Minibinder design against zeta toxin

The target is a zeta toxin from Eubacteriales, and the sequence used here may cover only one domain of it. The binding site is a largely nonpolar patch, formed by a methionine-rich helix and neighbouring loops, with several arginines along its edge.

Target sequence: MQTIYIMVGVPGAGKTTFAKKYLSHAVYLGTDNIRKELYGRELTLRGRKRVRRILYDRMKEALSTGNDIVIDCTNITRRRRKALLDKLPSGIRAAAIYLDTPLMTALKNNRRRKRHVPMIGICMMYQTLSEPSETEGFAKIYKIHGDMEEKHIMKQLYRYRKETY

The starting design is a 66-residue minibinder: SKKAEKFLSEVERLKKEYEKKVKKDPDNQKIKDRLLVYEIILDNAPDLTEEQLEKIMKLHNKYMKQ

Structure prediction before any mutation:
């Protein structure tokens, strides 16, 4: 069964690293990459309707090929997660990857990036974040702590994929 | 709430003001950073509870007011 993985976390939480390390089999779709293609930089909300439309189009294309997909956006509110989930055809299973990263860790990680989000913006996003819930329609929610061992993460992801195939 | 509506209206005004400032000074990272924060507030505003919005207002008043 085809799975879409929805990353959930503030900037600096480790979403892109997690997706590339543990979900490398999935087609990667990130809004930062789309913004860089359109505007030459990642850190802007300019043209967010156009970025969102392109994301949805690429999601539809990837779903048509039968691949798993990972959506690398902050996805910190239920409304934004609902917007993605409402686009899924029947037969597509959704899983949330919630990176429960402490605020200070996210702020430190963000400062190490070449282009970083203002710290106050991350604080505001952190205050806004709503933990994903199965009532939203996720078949599975993975809550990831920064101190989890790699083998434990891989075992949970492997078991989930096995159970659904 | 009336207080929340007043705050978000002010952030809309500030966003427009800073869009103009970025056009005049496109290499000024401080101005760009402020614009991005206003965009973040407005982008997430429809999803905030009253309690969450009050926390956002407090952060704004403490760190963003001149």
């Amino acid at each position: 069964m085809q799975t879409i993985y929805i990353m959930v976390g503030v900037p600096g939480a480790g979403k892109t690293t997690f997706a590339k390390k543990y979900l490398s089999h999935a087609v990667y779709l990130g809004t930062d990459n789309i913004r860089k293609e359109l505007y030459g930089r990642e850190l802007t909300l300019r043209g967010r309707k156009r970025v969102r439309r392109i994301l949805y189009d690429r999601m539809k294309e990837a779903l048509s090929t039968g691949n798993d997909i990972v959506i690398d956006c902050t996805n910190i509110t239920r409304r934004r997660r609902k917007a993605l989930l409402d686009k899924l055809p029947s037969g597509i299973r959704a899983a949330a990857i919630y990176l429960d990263t402490p605020l200070m860790t996210a702020l430190k990680n963000n400062r190490r990036r070449k282009r970083h989000v203002p710290m106050i913006g991350i604080c505001m996003m952190y205050q806004t974040l709503s933990e994903p819930s199965e009532t939203e329609g996720f078949a599975k929610i993975y809550k990831i702590h920064g101190d989890m061992e790699e083998k434990h993460i891989m075992k949970q992801l492997y078991r989930y994929r096995k159970e659904t195939y | 709430s009336k207080k929340a509506e007043k705050f978000l209206s002010e952030v809309e005004r500030l966003k427009k003001e800073y869009e103009k400032k970025v056009k005049k000074d496109p290499d000024n990272q401080k101005i760009k950073d402020r614009l991005l924060v206003y965009e973040i507030i407005l982008d997430n505003a429809p999803d905030l509870t009253e309690e969450q919005l009050e926390k956002i207002m407090k952060l704004h008043n403490k760190y963003m007011k001149q």

The binder meets the target with its second and third helices. Binder residues Val37, Ile40, Ile41, Ile56, Leu59 and Tyr63 cover the target stretch from Pro118 to Met125, while binder Asp43 and Asp47 face target Arg48, Arg79 and Arg80. All structures and all effects on binding described here are computed predictions, not measurements. Each candidate is made from the running best, initially the starting design, and compared with it.

1. According to the prediction, Glu39Lys makes the binder worse at holding the target. Glu39, in the second helix, rests against target Leu45, whereas the lysine hardly reaches that residue. The edit also puts a positive charge beside an arginine-rich part of the target, so both lost packing and repulsion may contribute. The starting design remains the running best.

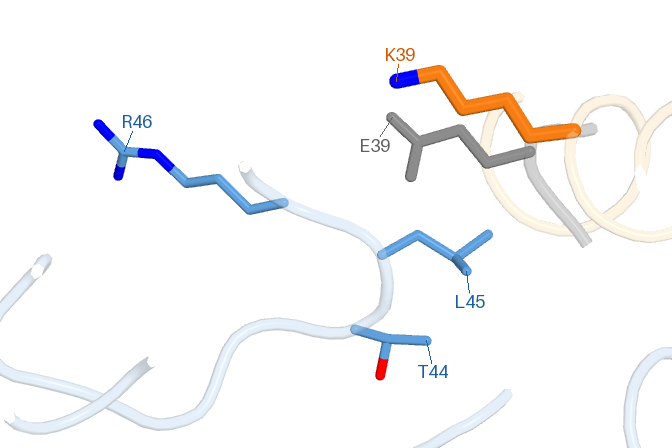
Glu39Lys is shown with the old side chain in gray, the new one in orange, and target Thr44, Leu45 and Arg46 in blue. Throughout, dashed lines are the polar contacts of just the one model drawn; the text follows the consensus of the predictions, so the two can differ.

2. Carrying Pro46Gly, the binder is expected to attach to the target less firmly. Pro46, near the end of the second helix, only grazes target Arg79, and the glycine makes a backbone hydrogen bond to it. That added bond does not explain a loss. One possibility is that exchanging the most rigid residue for the most flexible loosens this end of the helix. The edit is dropped.

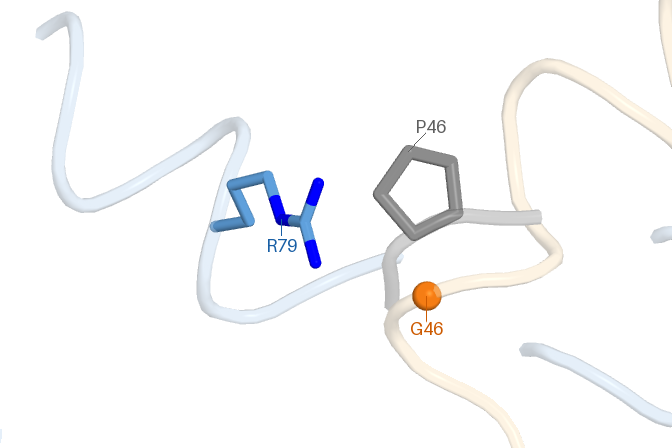
Pro46Gly is shown beside target Arg79.

3. Modelling suggests that, upon Asp47Gln, the binder loses a great deal of affinity for the target. Asp47, at the end of the second helix, lies against target Thr77 and Arg79, forming a hydrogen bond with the first and a salt bridge with the second. Glutamine can still form hydrogen bonds but is longer and uncharged, which probably suits this basic spot poorly. The candidate cannot be placed reliably on the target, so its contacts are unknown. Asp47 stays.

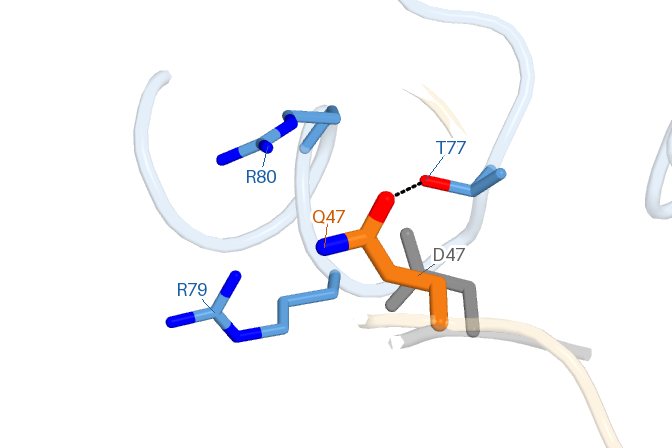
Asp47Gln is shown with target Thr77, Arg79 and Arg80.

4. Within the binder, the Ile40Leu edit decreases predicted affinity for the target. Ile40 sits midway along the second helix, against target Met125. Leucine keeps that contact and adds target Leu45, so the contacts alone do not account for the decline. The two side chains are the same size but branch at different carbons, and isoleucine's shape may simply fit better. The edit is not kept.

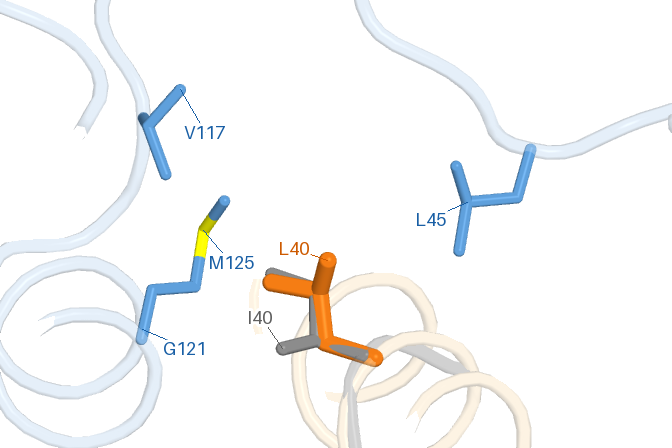
Ile40Leu is shown among target Leu45, Val117, Gly121 and Met125.

5. According to the prediction, Val37Met makes the binder far worse at holding the target. Val37, in the second helix, nestles among target Pro118, Ile120 and Met124. No trustworthy bound arrangement emerges with methionine. A likely reading is that the short valine already fills the space, and a longer side chain, although also nonpolar, holds the two surfaces apart. The starting design is still the running best.

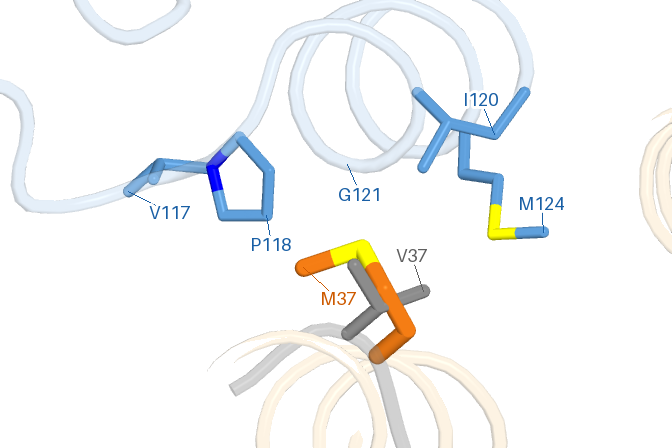
Val37Met is shown with target Val117, Pro118, Ile120, Gly121 and Met124.

6. Carrying Asn44Leu/Leu59Met, the binder is predicted to attach more firmly. In the second helix, Asn44 touches target Thr128, while its leucine replacement lies against target Met124 and Met125. In the third helix, Met59 keeps the old leucine's contacts with target Cys123 and Met124 but not with Ile120. Elsewhere, binder Asp47 gains a salt bridge to target Arg80, and binder Gln52 and Lys55 lose their interactions with target Gln127. Putting a hydrocarbon in place of a polar amide beside two methionines plausibly helps, although this candidate alone cannot separate the edits. Both are carried forward in the new running best.

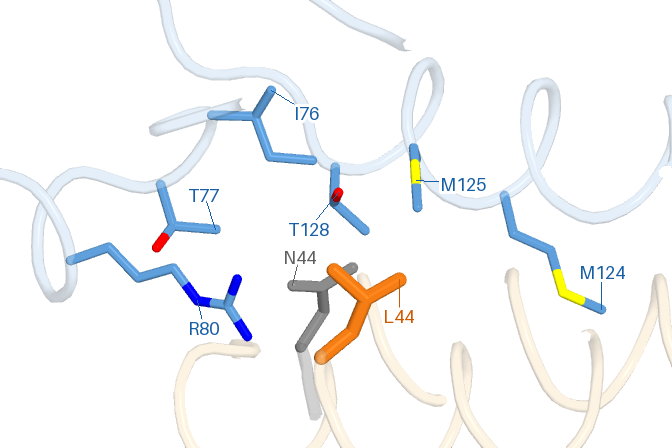
Asn44Leu is shown with target Ile76, Thr77, Arg80, Met124, Met125 and Thr128.

7. Modelling suggests that Asp33Leu costs the binder much of its affinity. At this position early in the second helix, both side chains lean on target Pro118, and binder Gln52 even regains its hydrogen bond to the backbone of target Gln127. These contacts leave the large loss unexplained. The aspartate's charge may complement the generally basic target, or the position may be too exposed for leucine. The edit is discarded.

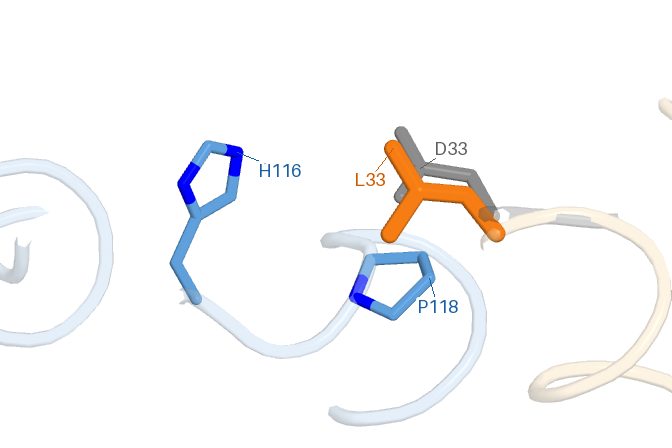
Asp33Leu is shown next to target His116 and Pro118.

8. The Asp47Pro/Tyr63His edits sharply decrease the binder's computed affinity. Pro47 still touches target Thr77 and Arg79 but cannot make the aspartate's salt bridge to Arg80. His63, in the third helix, meets target Ile120 as the tyrosine does, with a smaller and more polar ring. New contacts from binder Leu44, Lys55 and Met59 do not compensate. Candidate 3 also fares badly without Asp47, which casts suspicion on the proline, but either edit could be responsible. Neither is kept.

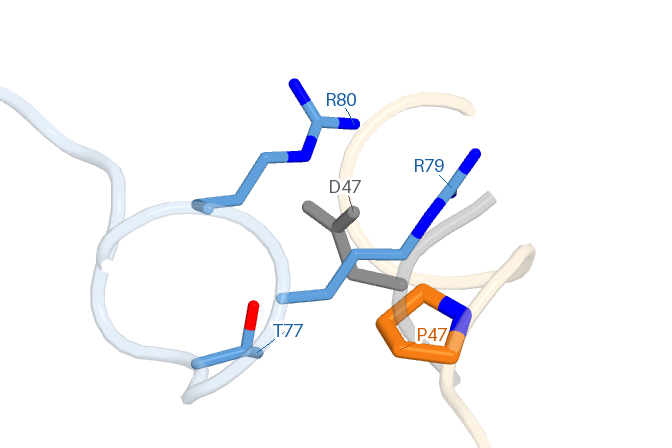
Asp47Pro is shown with target Thr77, Arg79 and Arg80.

9. According to the prediction, Met59Ile leaves the binder about as good at holding the target as before. Methionine reaches target Cys123 and Met124, and the shorter isoleucine reaches only Met124. Binder Leu44 trades target Met124 for Ile76, and binder Ile40 loses touch with target Gly121. Position 59 seems to tolerate a different nonpolar shape. The running best keeps Met59.

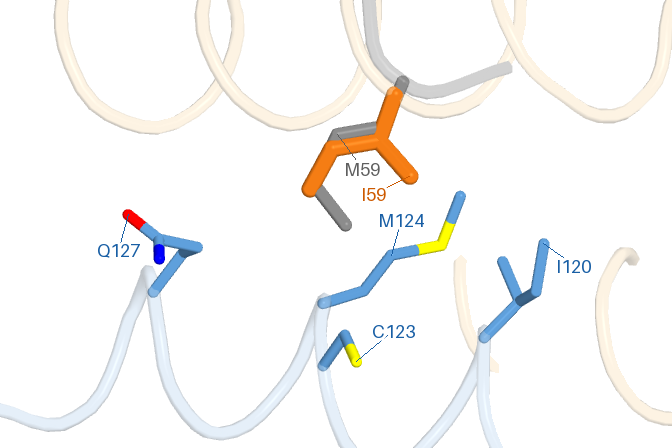
Met59Ile is shown with target Ile120, Cys123, Met124 and Gln127.

10. Carrying Gln52Thr, the binder is expected to attach more firmly. In the running best, Gln52, early in the third helix, only brushes target Gln127 and Thr128, whereas threonine settles against both. Binder Leu44 also gains contact with target Thr128, binder Pro46 with target Arg79, and binder Lys55 forms a hydrogen bond to target Gln127. The compact side chain may let this end of the binder sit closer. Binder Asp47 loses its salt bridge to target Arg80, so that particular pairing appears dispensable. This candidate becomes the running best.

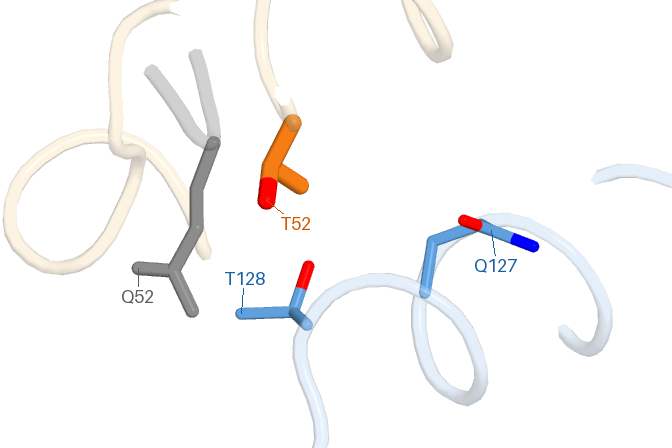
Gln52Thr is shown beside target Gln127 and Thr128.

11. Modelling suggests that, upon Lys32Gln, the binder roughly retains its affinity. Lys32, early in the second helix, has no stable partner on the target in the running best, while glutamine forms a hydrogen bond with target Arg115. A bond at the rim of an interface competes with water, which may be why this one adds little. The edit is not carried forward.

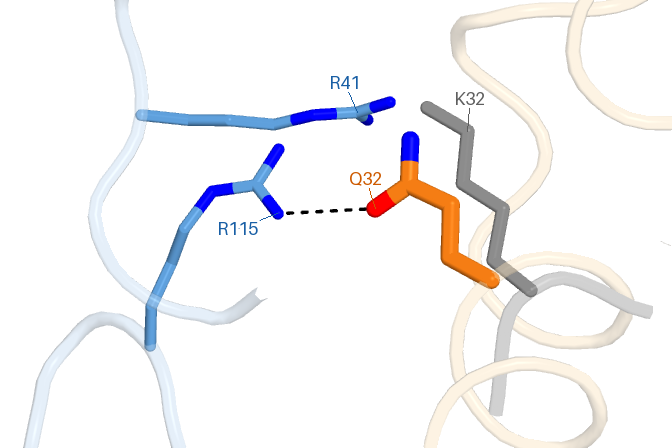
Lys32Gln is shown with target Arg41 and Arg115.

12. Within the binder's second helix, Ile40Met/Ile41Leu decreases predicted affinity. Met40 keeps the isoleucine's contacts with target Gly121 and Met125 and adds Val117, and residue 41 touches target Met124 either way. The losses appear elsewhere: binder Glu39 and Lys55 give up hydrogen bonds to the target's Leu45 backbone and Gln127, respectively, and binder Pro46 leaves target Arg79. Reshaping the centre may disturb the edges, though the effect cannot be assigned to one edit. Both isoleucines stay.

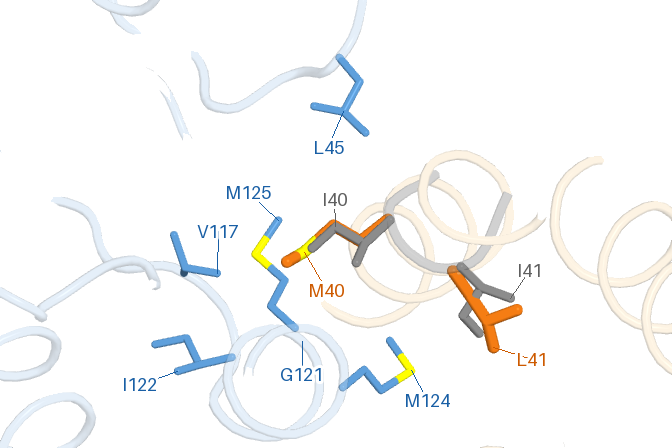
Ile40Met/Ile41Leu is shown with target Leu45, Val117, Gly121, Ile122, Met124 and Met125.

13. According to the prediction, Met59Leu makes the binder neither clearly better nor worse at holding the target. Met59 now spans target Ile120, Cys123, Met124 and Gln127, and leucine covers the first three. Binder Lys55 loses its hydrogen bond and binder Met64 its contact with target Ile120, while binder Lys32 gains a salt bridge to target Glu42. Since restoring the original leucine changes so little, the gain in candidate 6 probably comes mainly from Asn44Leu. The running best is unchanged.

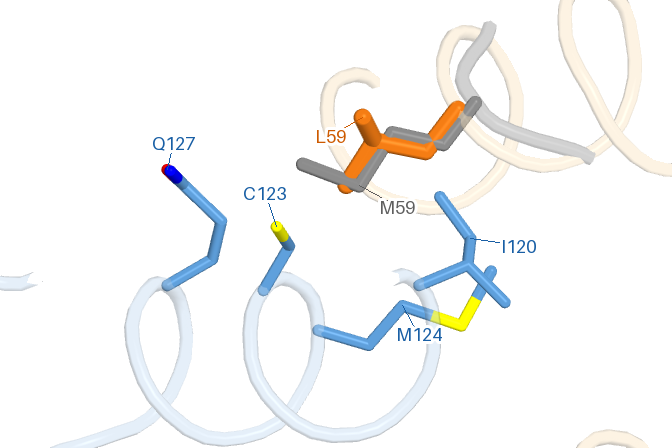
Met59Leu is shown with target Ile120, Cys123, Met124 and Gln127.

14. Carrying Leu48Phe, the binder is predicted to attach more firmly. Leu48, in the loop between the second and third helices, scarcely reaches target Thr128, but the larger aromatic ring rests against it and plausibly fills a gap. Binder Asp43 shifts a backbone hydrogen bond from target Arg80 to Arg79, and binder Lys55 comes to lie against target Gln127. Binder Leu44 loses contact with target Met124, and binder Asp47 loses its hydrogen bond to target Thr77. The edit joins the running best.

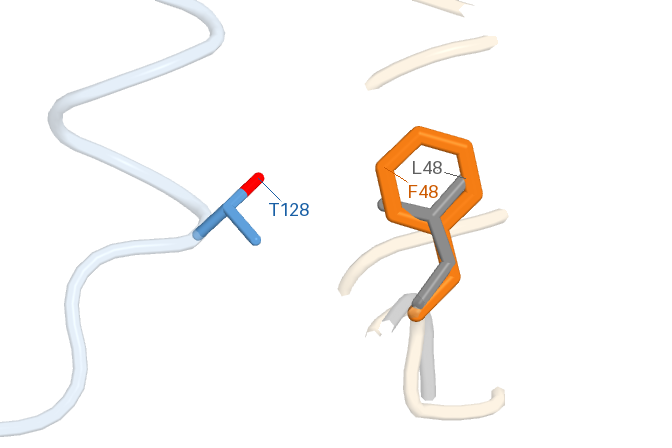
Leu48Phe is shown next to target Thr128.

15. Modelling suggests that, upon Lys55Tyr/Ile56Leu, the binder suffers a large loss of affinity. Both positions are in the third helix. Lys55 lies along target Gln127, whereas tyrosine finds no lasting contact, and Leu56 touches target Met124 as the isoleucine does. Target Met124 gains binder Ile40 and Leu44 as neighbours but loses Val37, and binder Phe48 and Thr52 both come away from target Thr128. This suggests a shift in how the helices sit, to which either edit could contribute. The pair is dropped.

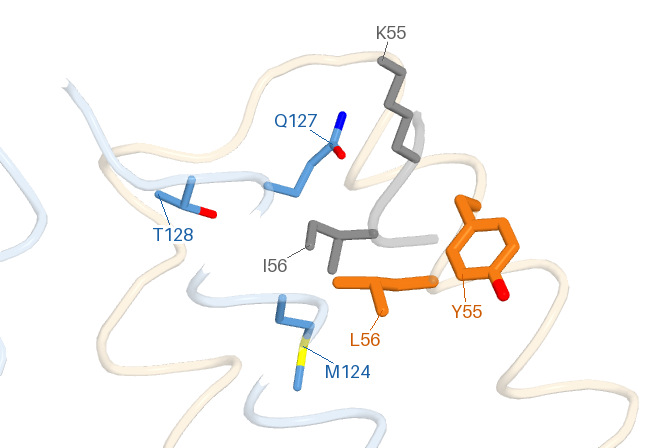
Lys55Tyr/Ile56Leu is shown with target Met124, Gln127 and Thr128.

16. The Glu39Gln/Ile56Val edits hardly alter the binder's computed affinity. Like the glutamate, Gln39 rests on target Leu45 and forms a hydrogen bond to its backbone, and the smaller Val56 still reaches target Met124. Binder Asp43, Thr52 and Met64 gain contacts with target Arg48, Gln127 and Ile120, respectively. Unless the edits offset each other, position 39 does not need a negative charge, even though lysine does poorly there. Neither edit is adopted.

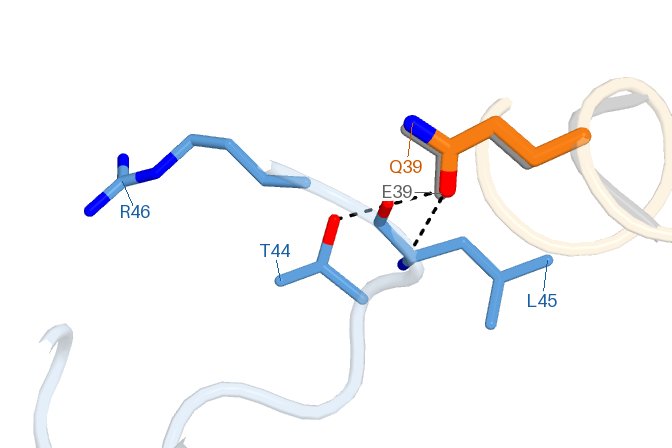
Glu39Gln is shown with target Thr44, Leu45 and Arg46.

17. According to the prediction, Thr52Ile makes little difference to how well the binder holds the target. Both side chains sit against target Thr128. Binder Leu44 regains target Met124, and binder Lys55 exchanges packing against target Gln127 for a hydrogen bond. Threonine and isoleucine both branch next to the backbone, unlike the original glutamine, so shape seems to matter more here than the hydroxyl group. Thr52 stays.

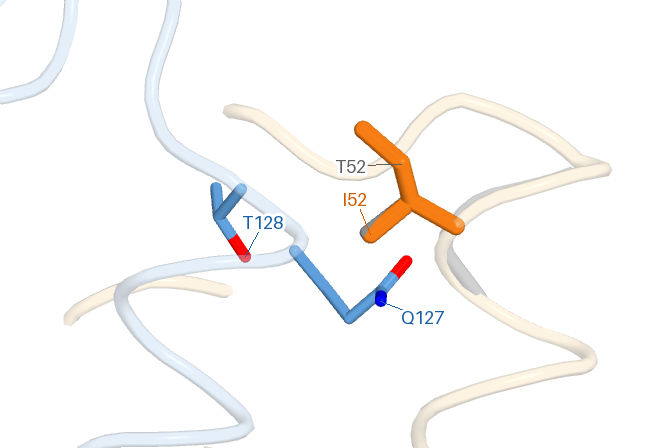
Thr52Ile is shown beside target Gln127 and Thr128.

18. Carrying Leu36Tyr, the binder is expected to attach with about equal firmness. Leu36, in the second helix, touches target Thr44 and Pro118, and tyrosine extends this to Leu43, Leu45 and Val117. Binder Thr52 and Met64 also gain contacts, while binder Asp43 loses one with target Leu45. The broader footprint brings no clear predicted benefit, for reasons the contacts do not reveal. The edit is not kept.

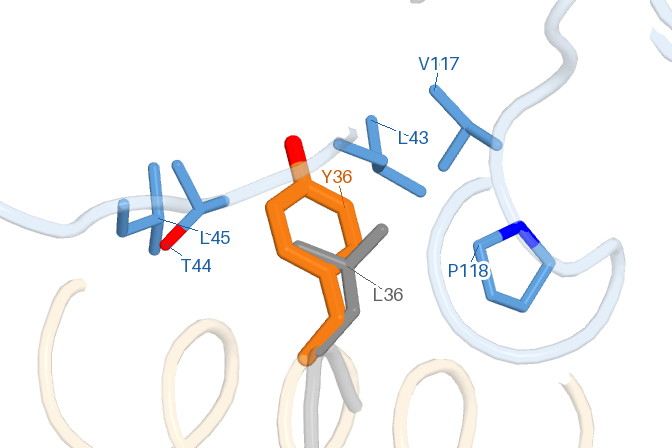
Leu36Tyr is shown among target Leu43, Thr44, Leu45, Val117 and Pro118.

The best design overall is candidate 14, which carries Asn44Leu/Leu48Phe/Gln52Thr/Leu59Met. It is predicted to bind far better than the starting design, and its interface is modelled with confidence.

Final sequence: SKKAEKFLSEVERLKKEYEKKVKKDPDNQKIKDRLLVYEIILDLAPDFTEETLEKIMKMHNKYMKQ

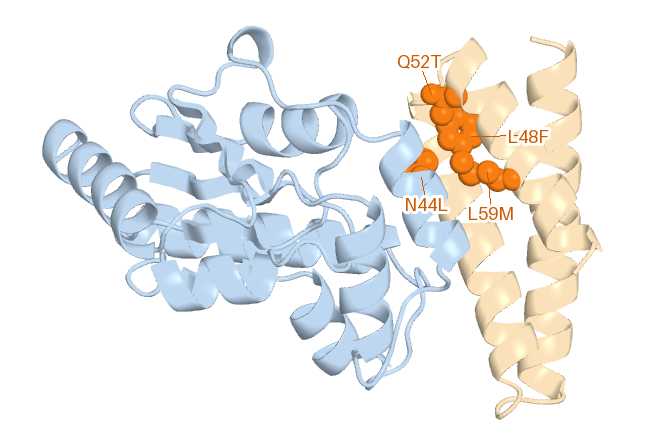
The whole final complex is shown with the target in pale blue, the binder in pale orange, and the side chains that differ from the start as orange spheres.

Against this target, the predictions favor a closely fitted nonpolar centre over target Pro118, Ile120, Met124 and Met125, supplied by binder Val37, Ile40, Ile41 and Ile56. The gains come from extending that packing at the end near target Thr128, with leucine at binder position 44, phenylalanine at 48, and a branched threonine or isoleucine at 52. At the basic edge, the favored design pairs binder Asp43 with target Arg48, Arg52 and Arg80, and binder Asp47 with target Arg79, although only Asp47 is tested by edits. Binder position 39 appears to suit glutamate or glutamine, either of which can bond to the backbone of target Leu45. Other binder positions allow some freedom: leucine, methionine or isoleucine at 59, leucine or tyrosine at 36, and lysine or glutamine at 32.

The predictions disfavor replacing binder Asp33 with leucine or Asp47 with glutamine, lengthening Val37 to methionine, and placing lysine at 39, leucine at 40 or glycine at 46. They also disfavor Asp47Pro/Tyr63His, Ile40Met/Ile41Leu and Lys55Tyr/Ile56Leu as pairs. Touching more target residues is not enough in itself: the predictions favor keeping the compact centre and the aspartates while improving the fit around target Thr128.